The target is a putative transcriptional regulator from Deinococcus, or possibly one domain of it: MPTSTRAAGTNRKRPRHPIDHSARLGRVVQRLREEQEMSQETLADLAGIDRTYVSMLERGLHRVSLELAAAVAGAFDLTLTQLMERVDREPKVKVKPARRAQTKSPS

The starting binder is a nanobody: QVQLVESGGGLVQAGGSLRLSCAASESILSFKFIGWFRQAPGPEREFVATINIDSGRLYYRNSVKGRFTISRDNAKNTVYLQMNNMKPEDTAVYYCAARVPGPRVPFVLTTYWGQGTQVTVSS

The predicted pose of the binder on its target:
Amino acid sequence: MPTSTRAAGTNRKRPRHPIDHSARLGRVVQRLREEQEMSQETLADLAGIDRTYVSMLERGLHRVSLELAAAVAGAFDLTLTQLMERVDREPKVKVKPARRAQTKSPS
Amino acid sequence: QVQLVESGGGLVQAGGSLRLSCAASESILSFKFIGWFRQAPGPEREFVATINIDSGRLYYRNSVKGRFTISRDNAKNTVYLQMNNMKPEDTAVYYCAARVPGPRVPFVLTTYWGQGTQVTVSS
Repeated sequence: MPTSTRAAGTNRKRPRHPIDHSARLGRVVQRLREEQEMSQETLADLAGIDRTYVSMLERGLHRVSLELAAAVAGAFDLTLTQLMERVDREPKVKVKPARRAQTKSPS
Repeated sequence: QVQLVESGGGLVQAGGSLRLSCAASESILSFKFIGWFRQAPGPEREFVATINIDSGRLYYRNSVKGRFTISRDNAKNTVYLQMNNMKPEDTAVYYCAARVPGPRVPFVLTTYWGQGTQVTVSS
């Protein structure tokens, strides 16, 4: 009958979960941007990235390289260290049943 | 190193106007951004306005849109901030800021600051 073969399922290439730090970074960045009264477009340009990436970053949907984090920090006149200190003080994400980023759509 | 000298600050009544100037020690065409930040009493500098040198696009803090205008004169290596319809909440030290690519990692910008010029808006 139906397959208990687990072999077919190794096509997923999305090993993702630093959800907590990504979400914390996103909230910190959004707060800084809103306090500075910047649009997402303004932040994106100052950091040298696409506005879509700013939106995804603020929602915690994207893994952020050190270079990108440093560029974002620079847009706020912060060092990477100063930005990360804010991230470390940000409350942890209280993730309950919301399964995000679980996308399984092979066809 | 980039040196920036602001001028044009002072006392103005609410509703009045001031124009700030920032003279750079080298061509502003070599910068990524040049613009203005301000700091009121308190811990945080506030973004006010900036020019993206490559694209020519202008960016403004939402609360100053329509009242402030940033502009430049490339031949004089100078950027200006025309501030109209000023309000008491515009009172701050205004800093010119130039952001340039770092020597080793060009996408990491180095910010050079002027000494600041005081702007005070009385009611």

Numbering is sequential along each chain. All structures and outcomes here come from computation, and no affinity is measured.

The site is mostly helical and rich in acids. The target's Glu35 to Met38 meet the nanobody's framework, its Glu41, Thr42, Asp45 and Leu46 face CDR1 and CDR2, and its stretch from Glu67 to Asp77 lies mainly against CDR3.

What does N52L+F107G do to the starting design? The pair is predicted to be tolerated, with little change, so the start remains the running best. In CDR2, leucine cannot keep Asn52's hydrogen bond to target Asp45, and in CDR3, glycine gives up Phe107's packing against target Glu67. These losses do not explain the even result.

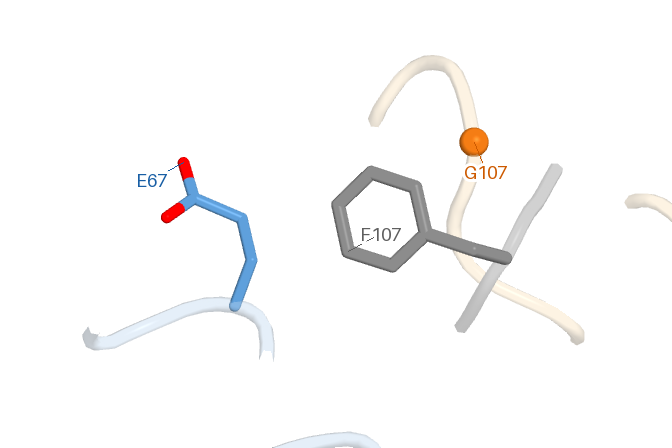
F107G beside target Glu67, with the old side chain gray, the new one orange and target residues blue. Each close-up shows one of several predicted models, with close polar atoms joined by dashes; the text follows the consensus of the predictions, so the two can differ.

How does R99K+R104L, in CDR3, compare? It is favored by the calculation and becomes the running best. Arg99 hydrogen-bonds to the target backbone at Gly74 and Ala75; the shorter lysine keeps the Gly74 bond and packs against target Leu46. Neither residue at 104 makes lasting contact, so Lys99 is the likelier contributor, though it is not tested alone.

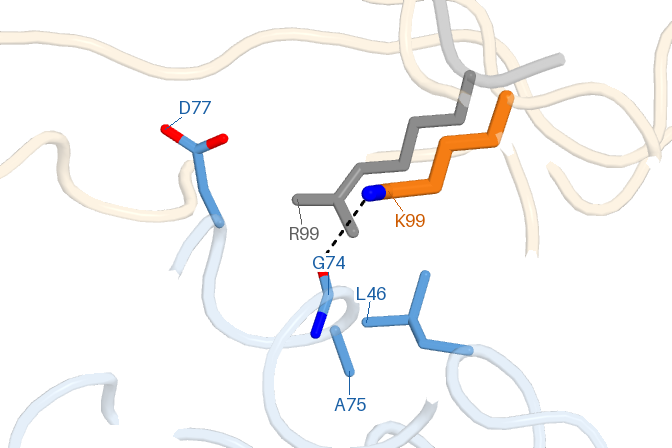
R99K with target Leu46, Gly74, Ala75 and Asp77.

What follows from I34M+F107Y? The modelled interaction gets weaker. Position 34 in CDR1 stays off the target. Tyrosine adds only a hydroxyl at 107, yet the ring leaves target Glu67, and the binder's Lys99 loses its packing on Leu46.

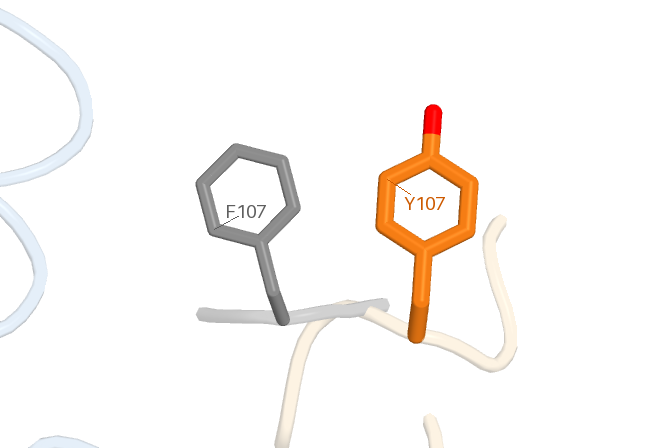
F107Y, with the old binder laid onto the new pose and no target residue near enough to draw.

How does L29F+K99R+G102N fare? This mutant is expected to be a weaker binder. Positions 29 and 102 make no stable contact before or after. Arginine at 99 keeps the bond to target Gly74 but does not pack against Leu46, suggesting that lysine fits better here.

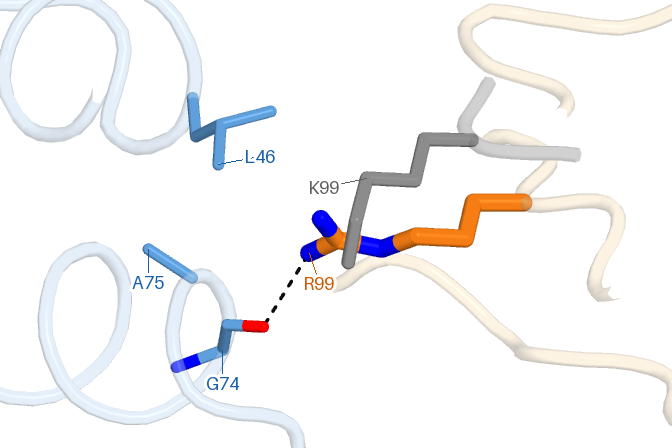
K99R with target Leu46, Gly74 and Ala75.

What happens with N52F+Y59F in CDR2? The pair is predicted to be severely damaging. No reliable binding pose emerges, so new contacts cannot be read. Asn52 and Tyr59 both hydrogen-bond to target Asp45, and two phenylalanines would plausibly leave that carboxylate short of partners.

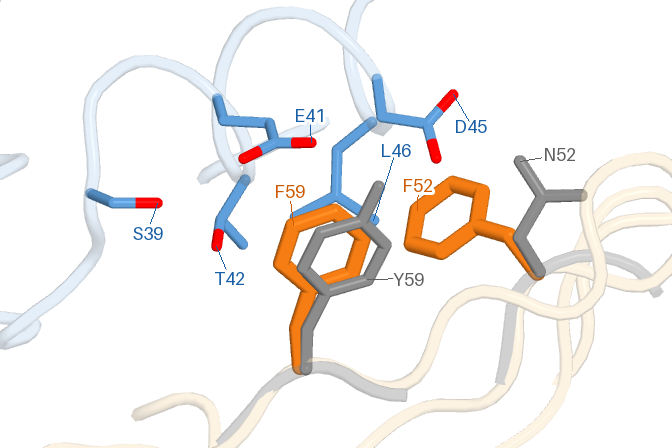
Y59F and N52F laid onto the earlier pose, with target Glu41, Thr42, Asp45 and Leu46.

And Y59F+F107G? The calculation disfavors it. Phe59 still packs against target Glu41, Thr42 and Asp45 but cannot hydrogen-bond, while Gly107 leaves Glu67 and only grazes Ala71. F107G was tolerated in an earlier pair, which casts suspicion on the missing hydroxyl.

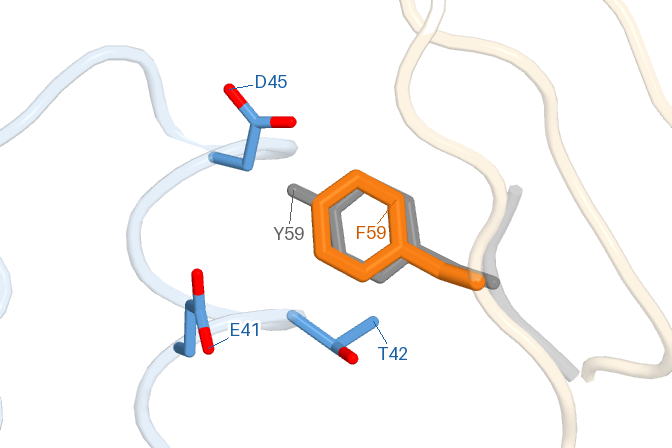
Y59F with target Glu41, Thr42 and Asp45.

What does V105T+L109F do in CDR3? The modelled interaction weakens. Thr105 loses valine's faint touch on target Glu67, and Phe109, like leucine, only brushes Leu46. The binder's Phe107 gains packing on target Gly48 and Ala71, but Lys99 comes off Leu46, which may matter more.

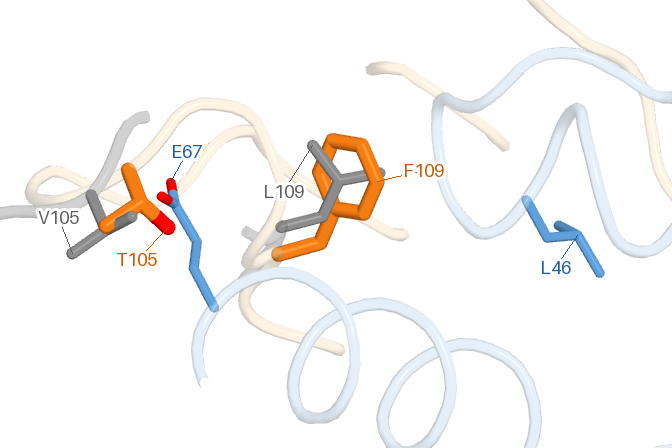
L109F and V105T with target Leu46 and Glu67.

Where does N52Q+K99F lead? It is strongly disfavored by the calculation. The complex has no dependable pose. Glutamine lengthens the side chain that bonds to target Asp45, and phenylalanine removes the amine that bonds to the Gly74 backbone; either could be responsible.

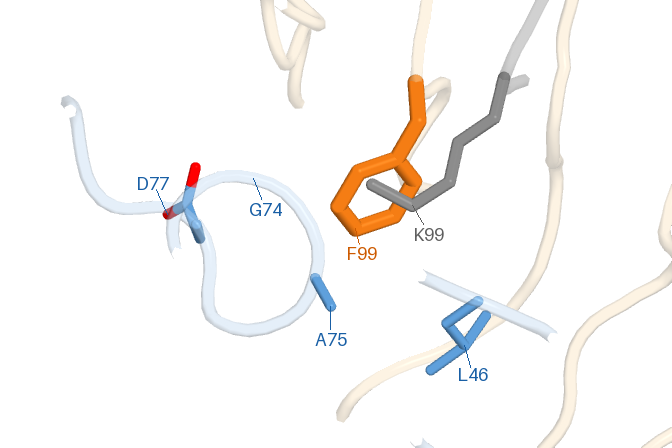
K99F with target Leu46, Gly74, Ala75 and Asp77.

What about R57D+V105W+F107S? This mutant is expected to be a much stronger binder and becomes the running best. In CDR2, Arg57's salt bridge to target Glu41 gives way to an aspartate near the like-charged Asp45. Trp105 has no settled contact, and Ser107 only skims target Glu67 and Ala71. The binder's Val108 now packs against target Ala70, perhaps because a smaller neighbor lets the loop settle, but the contacts hardly explain so large a gain.

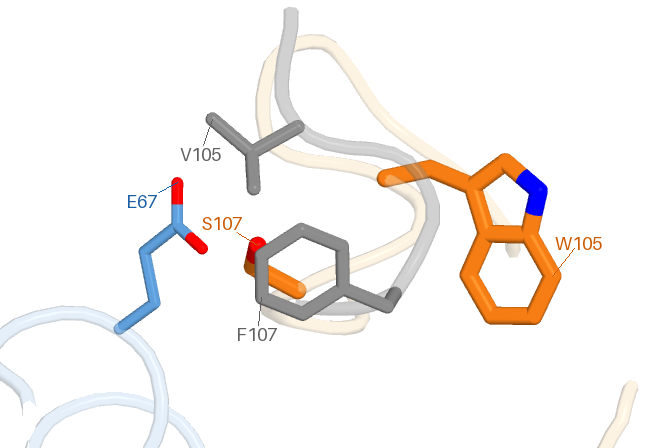
F107S and V105W with target Glu67.

How does L109Y+T111L in CDR3 perform? The modelled interaction gets much weaker. Tyr109 loses leucine's slight contact with target Leu46, and Leu111 stays at the edge of Asp77 without threonine's hydroxyl. Packing also changes elsewhere, with the binder's Phe33 leaving Asp45 and its Phe47 trading Gln36 for Leu46, so the bulkier pair may disturb the overall fit.

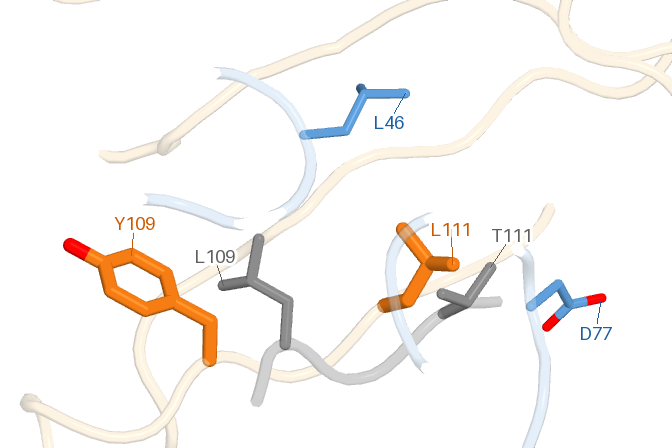
T111L and L109Y with target Leu46 and Asp77.

What is the effect of L104R+S107F? Restoring these starting residues is predicted to be damaging. Arg104 stays clear of the target, as leucine does, while Phe107 packs against target Glu67 again. An added contact is evidently no guarantee of a gain, though the two reversions cannot be separated.

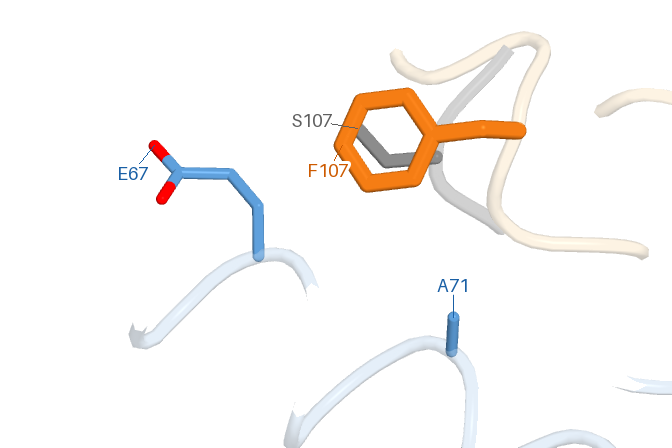
S107F with target Glu67 and Ala71.

How does Y59T+L109F compare? It is expected to be a far weaker binder. Thr59 reaches only target Thr42, giving up tyrosine's packing on Glu41 and Asp45 and its hydrogen bond. The binder's Asn52 also loses its bond to Asp45, while Phe109 moves onto target Gly48. Threonine is probably too short to replace the ring.

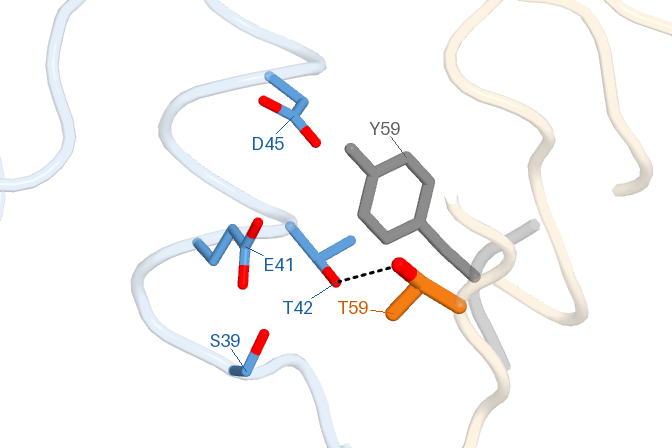
Y59T with target Ser39, Glu41, Thr42 and Asp45.

What comes of N52K+Y59H? The pair is predicted to be advantageous and becomes the running best. Lys52 replaces a neutral hydrogen bond with packing and a salt bridge to target Asp45. His59 preserves tyrosine's packing and bonds to both Thr42 and Asp45. Both suit an acidic, polar patch, though their shares are unknown. In this design the binder's Lys99 exchanges target Gly74 for a salt bridge to Asp77, Thr111 bonds to Asp77, Ser107 bonds to Glu67, and Trp105 packs against Leu66, Glu67 and Ala70.

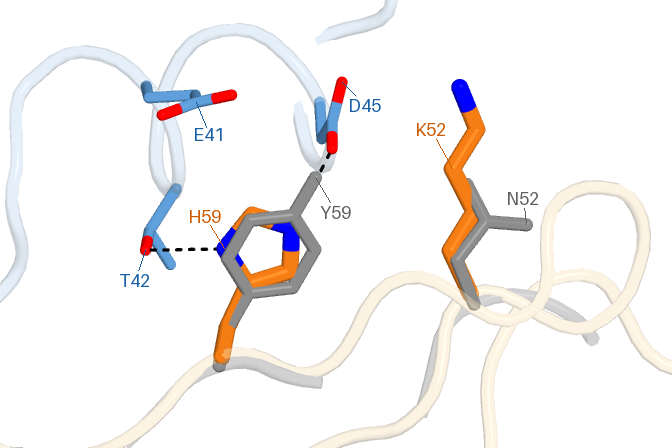
Y59H and N52K with target Glu41, Thr42 and Asp45.

What does F33K+L109S+T111I do? The calculation strongly disfavors it. No trustworthy pose is found. The substitutions remove the CDR1 ring lying on target Asp45 and Leu46, the leucine beside Leu46 and the hydroxyl bonded to Asp77, and any of these may contribute.

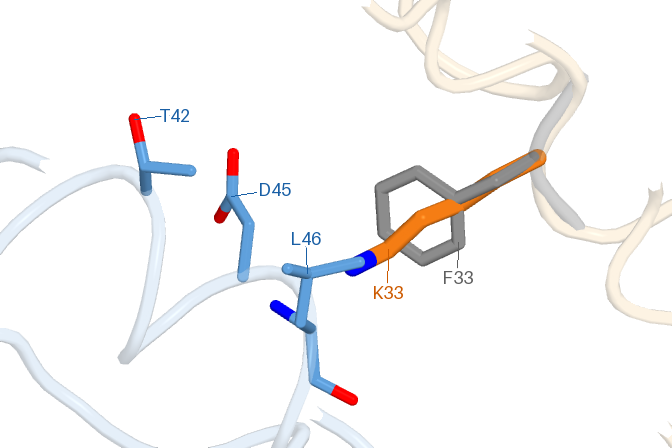
F33K laid onto the earlier pose, with target Thr42, Asp45 and Leu46.

And F33L+L109T+T111S, at the same positions? The modelled interaction becomes far weaker. Leu33 keeps the packing on target Asp45 and Leu46, but Thr109 and Ser111 make no lasting contact. Target Asp77 loses both its hydrogen bond from 111 and its salt bridge from Lys99, which points toward the CDR3 substitutions.

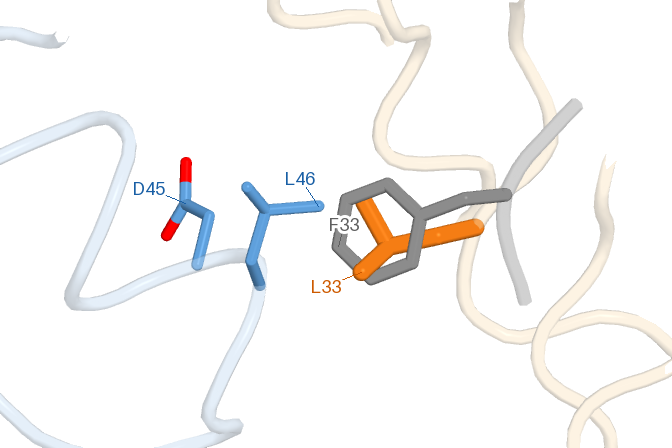
F33L with target Asp45 and Leu46.

How does F33D+K99R fare? A weaker binder is expected. Asp33 scarcely reaches target Leu46 and puts an acid where phenylalanine covered Asp45, which loses its salt bridge to the binder's Lys52. Arg99 bonds to the Leu46 backbone, giving up lysine's packing there and its bridge to Asp77.

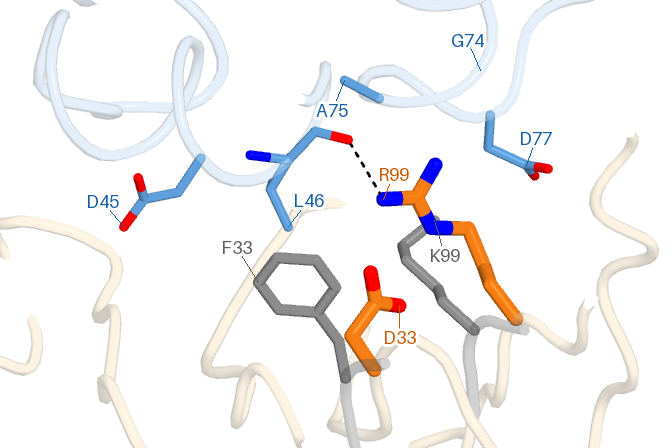
K99R and F33D with target Asp45, Leu46, Gly74, Ala75 and Asp77.

What happens with S107N+V108I? It is disfavored by the calculation. Asn107 loses serine's bond to target Glu67 and only grazes Ala47 and Ala71. Ile108 packs against Ala70 and Ala71 as valine does, but the binder's Trp105 lifts off Leu66 and Ala70, suggesting little room for extra bulk.

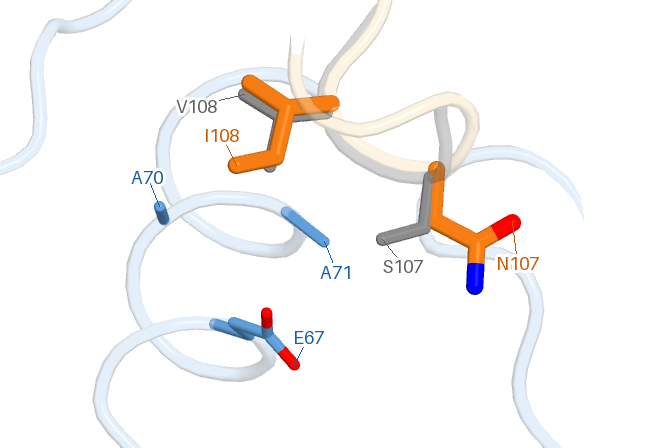
V108I and S107N with target Glu67, Ala70 and Ala71.

What does F33W+L109R+T111I bring? The modelled interaction gets weaker. Trp33 packs against target Leu46 and bonds to its backbone but leaves Asp45. Arg109 drifts from Leu46 to the edge of Thr79, and Ile111 trades the Asp77 bond for packing on Gly74. The pose shifts, and the binder's Lys99 loses both Leu46 and Asp77, which the new contacts apparently cannot offset.

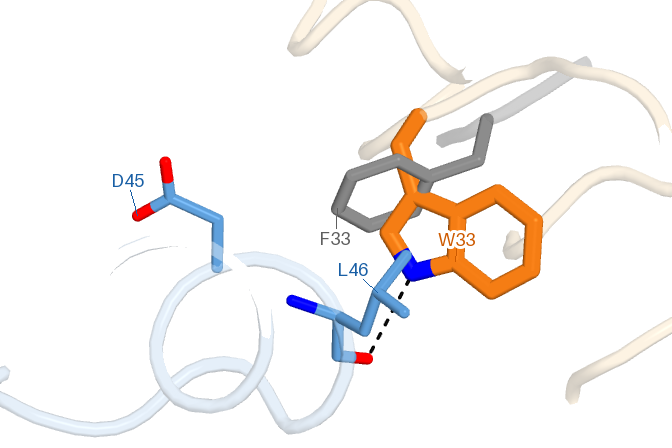
F33W with target Asp45 and Leu46.

The overall best carries N52K+R57D+Y59H+R99K+R104L+V105W+F107S and is expected to be a much stronger binder than the start, with a confidently modelled interface: QVQLVESGGGLVQAGGSLRLSCAASESILSFKFIGWFRQAPGPEREFVATIKIDSGDLHYRNSVKGRFTISRDNAKNTVYLQMNNMKPEDTAVYYCAAKVPGPLWPSVLTTYWGQGTQVTVSS

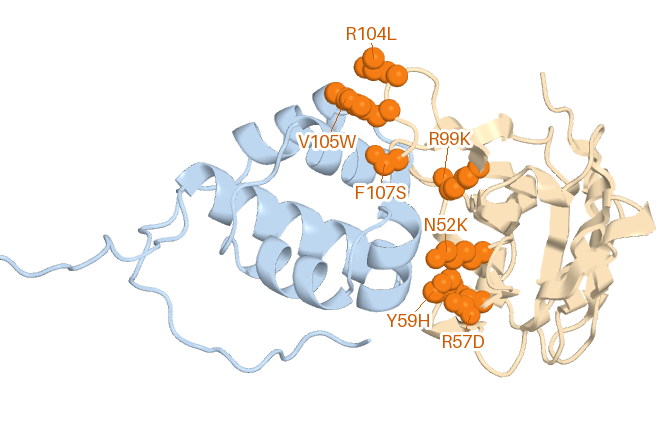
The final complex, with the target pale blue, the binder pale orange and side chains that differ from the start as orange spheres.

The predictions favor a binder that meets this target's acids with positive charges and hydrogen-bond donors while covering its small hydrophobic patches. Around target Asp45, they favor Lys52, a polar ring such as His59, and Phe33, which also covers Leu46. At target Asp77, they favor Lys99 and Thr111. Along the helix from Leu66 to Ala71, the preferred combination is a large Trp105, a small, polar Ser107 and a compact Val108. The binder's Arg45, Phe47 and Arg61 to Ser63 hold the target's Glu35 to Met38, largely through backbone hydrogen bonds, and are never varied. Asp57 and Leu104 arrive in favored mutants without evidence of a benefit of their own.

The predictions argue against removing the donors around target Asp45, shortening the side chain at binder position 59, returning to arginine at 99, or enlarging Ser107 and Val108. Every mutant that replaces the binder's Phe33, Leu109 or Thr111 is also disfavored, although each carries several substitutions and the blame cannot be assigned to one.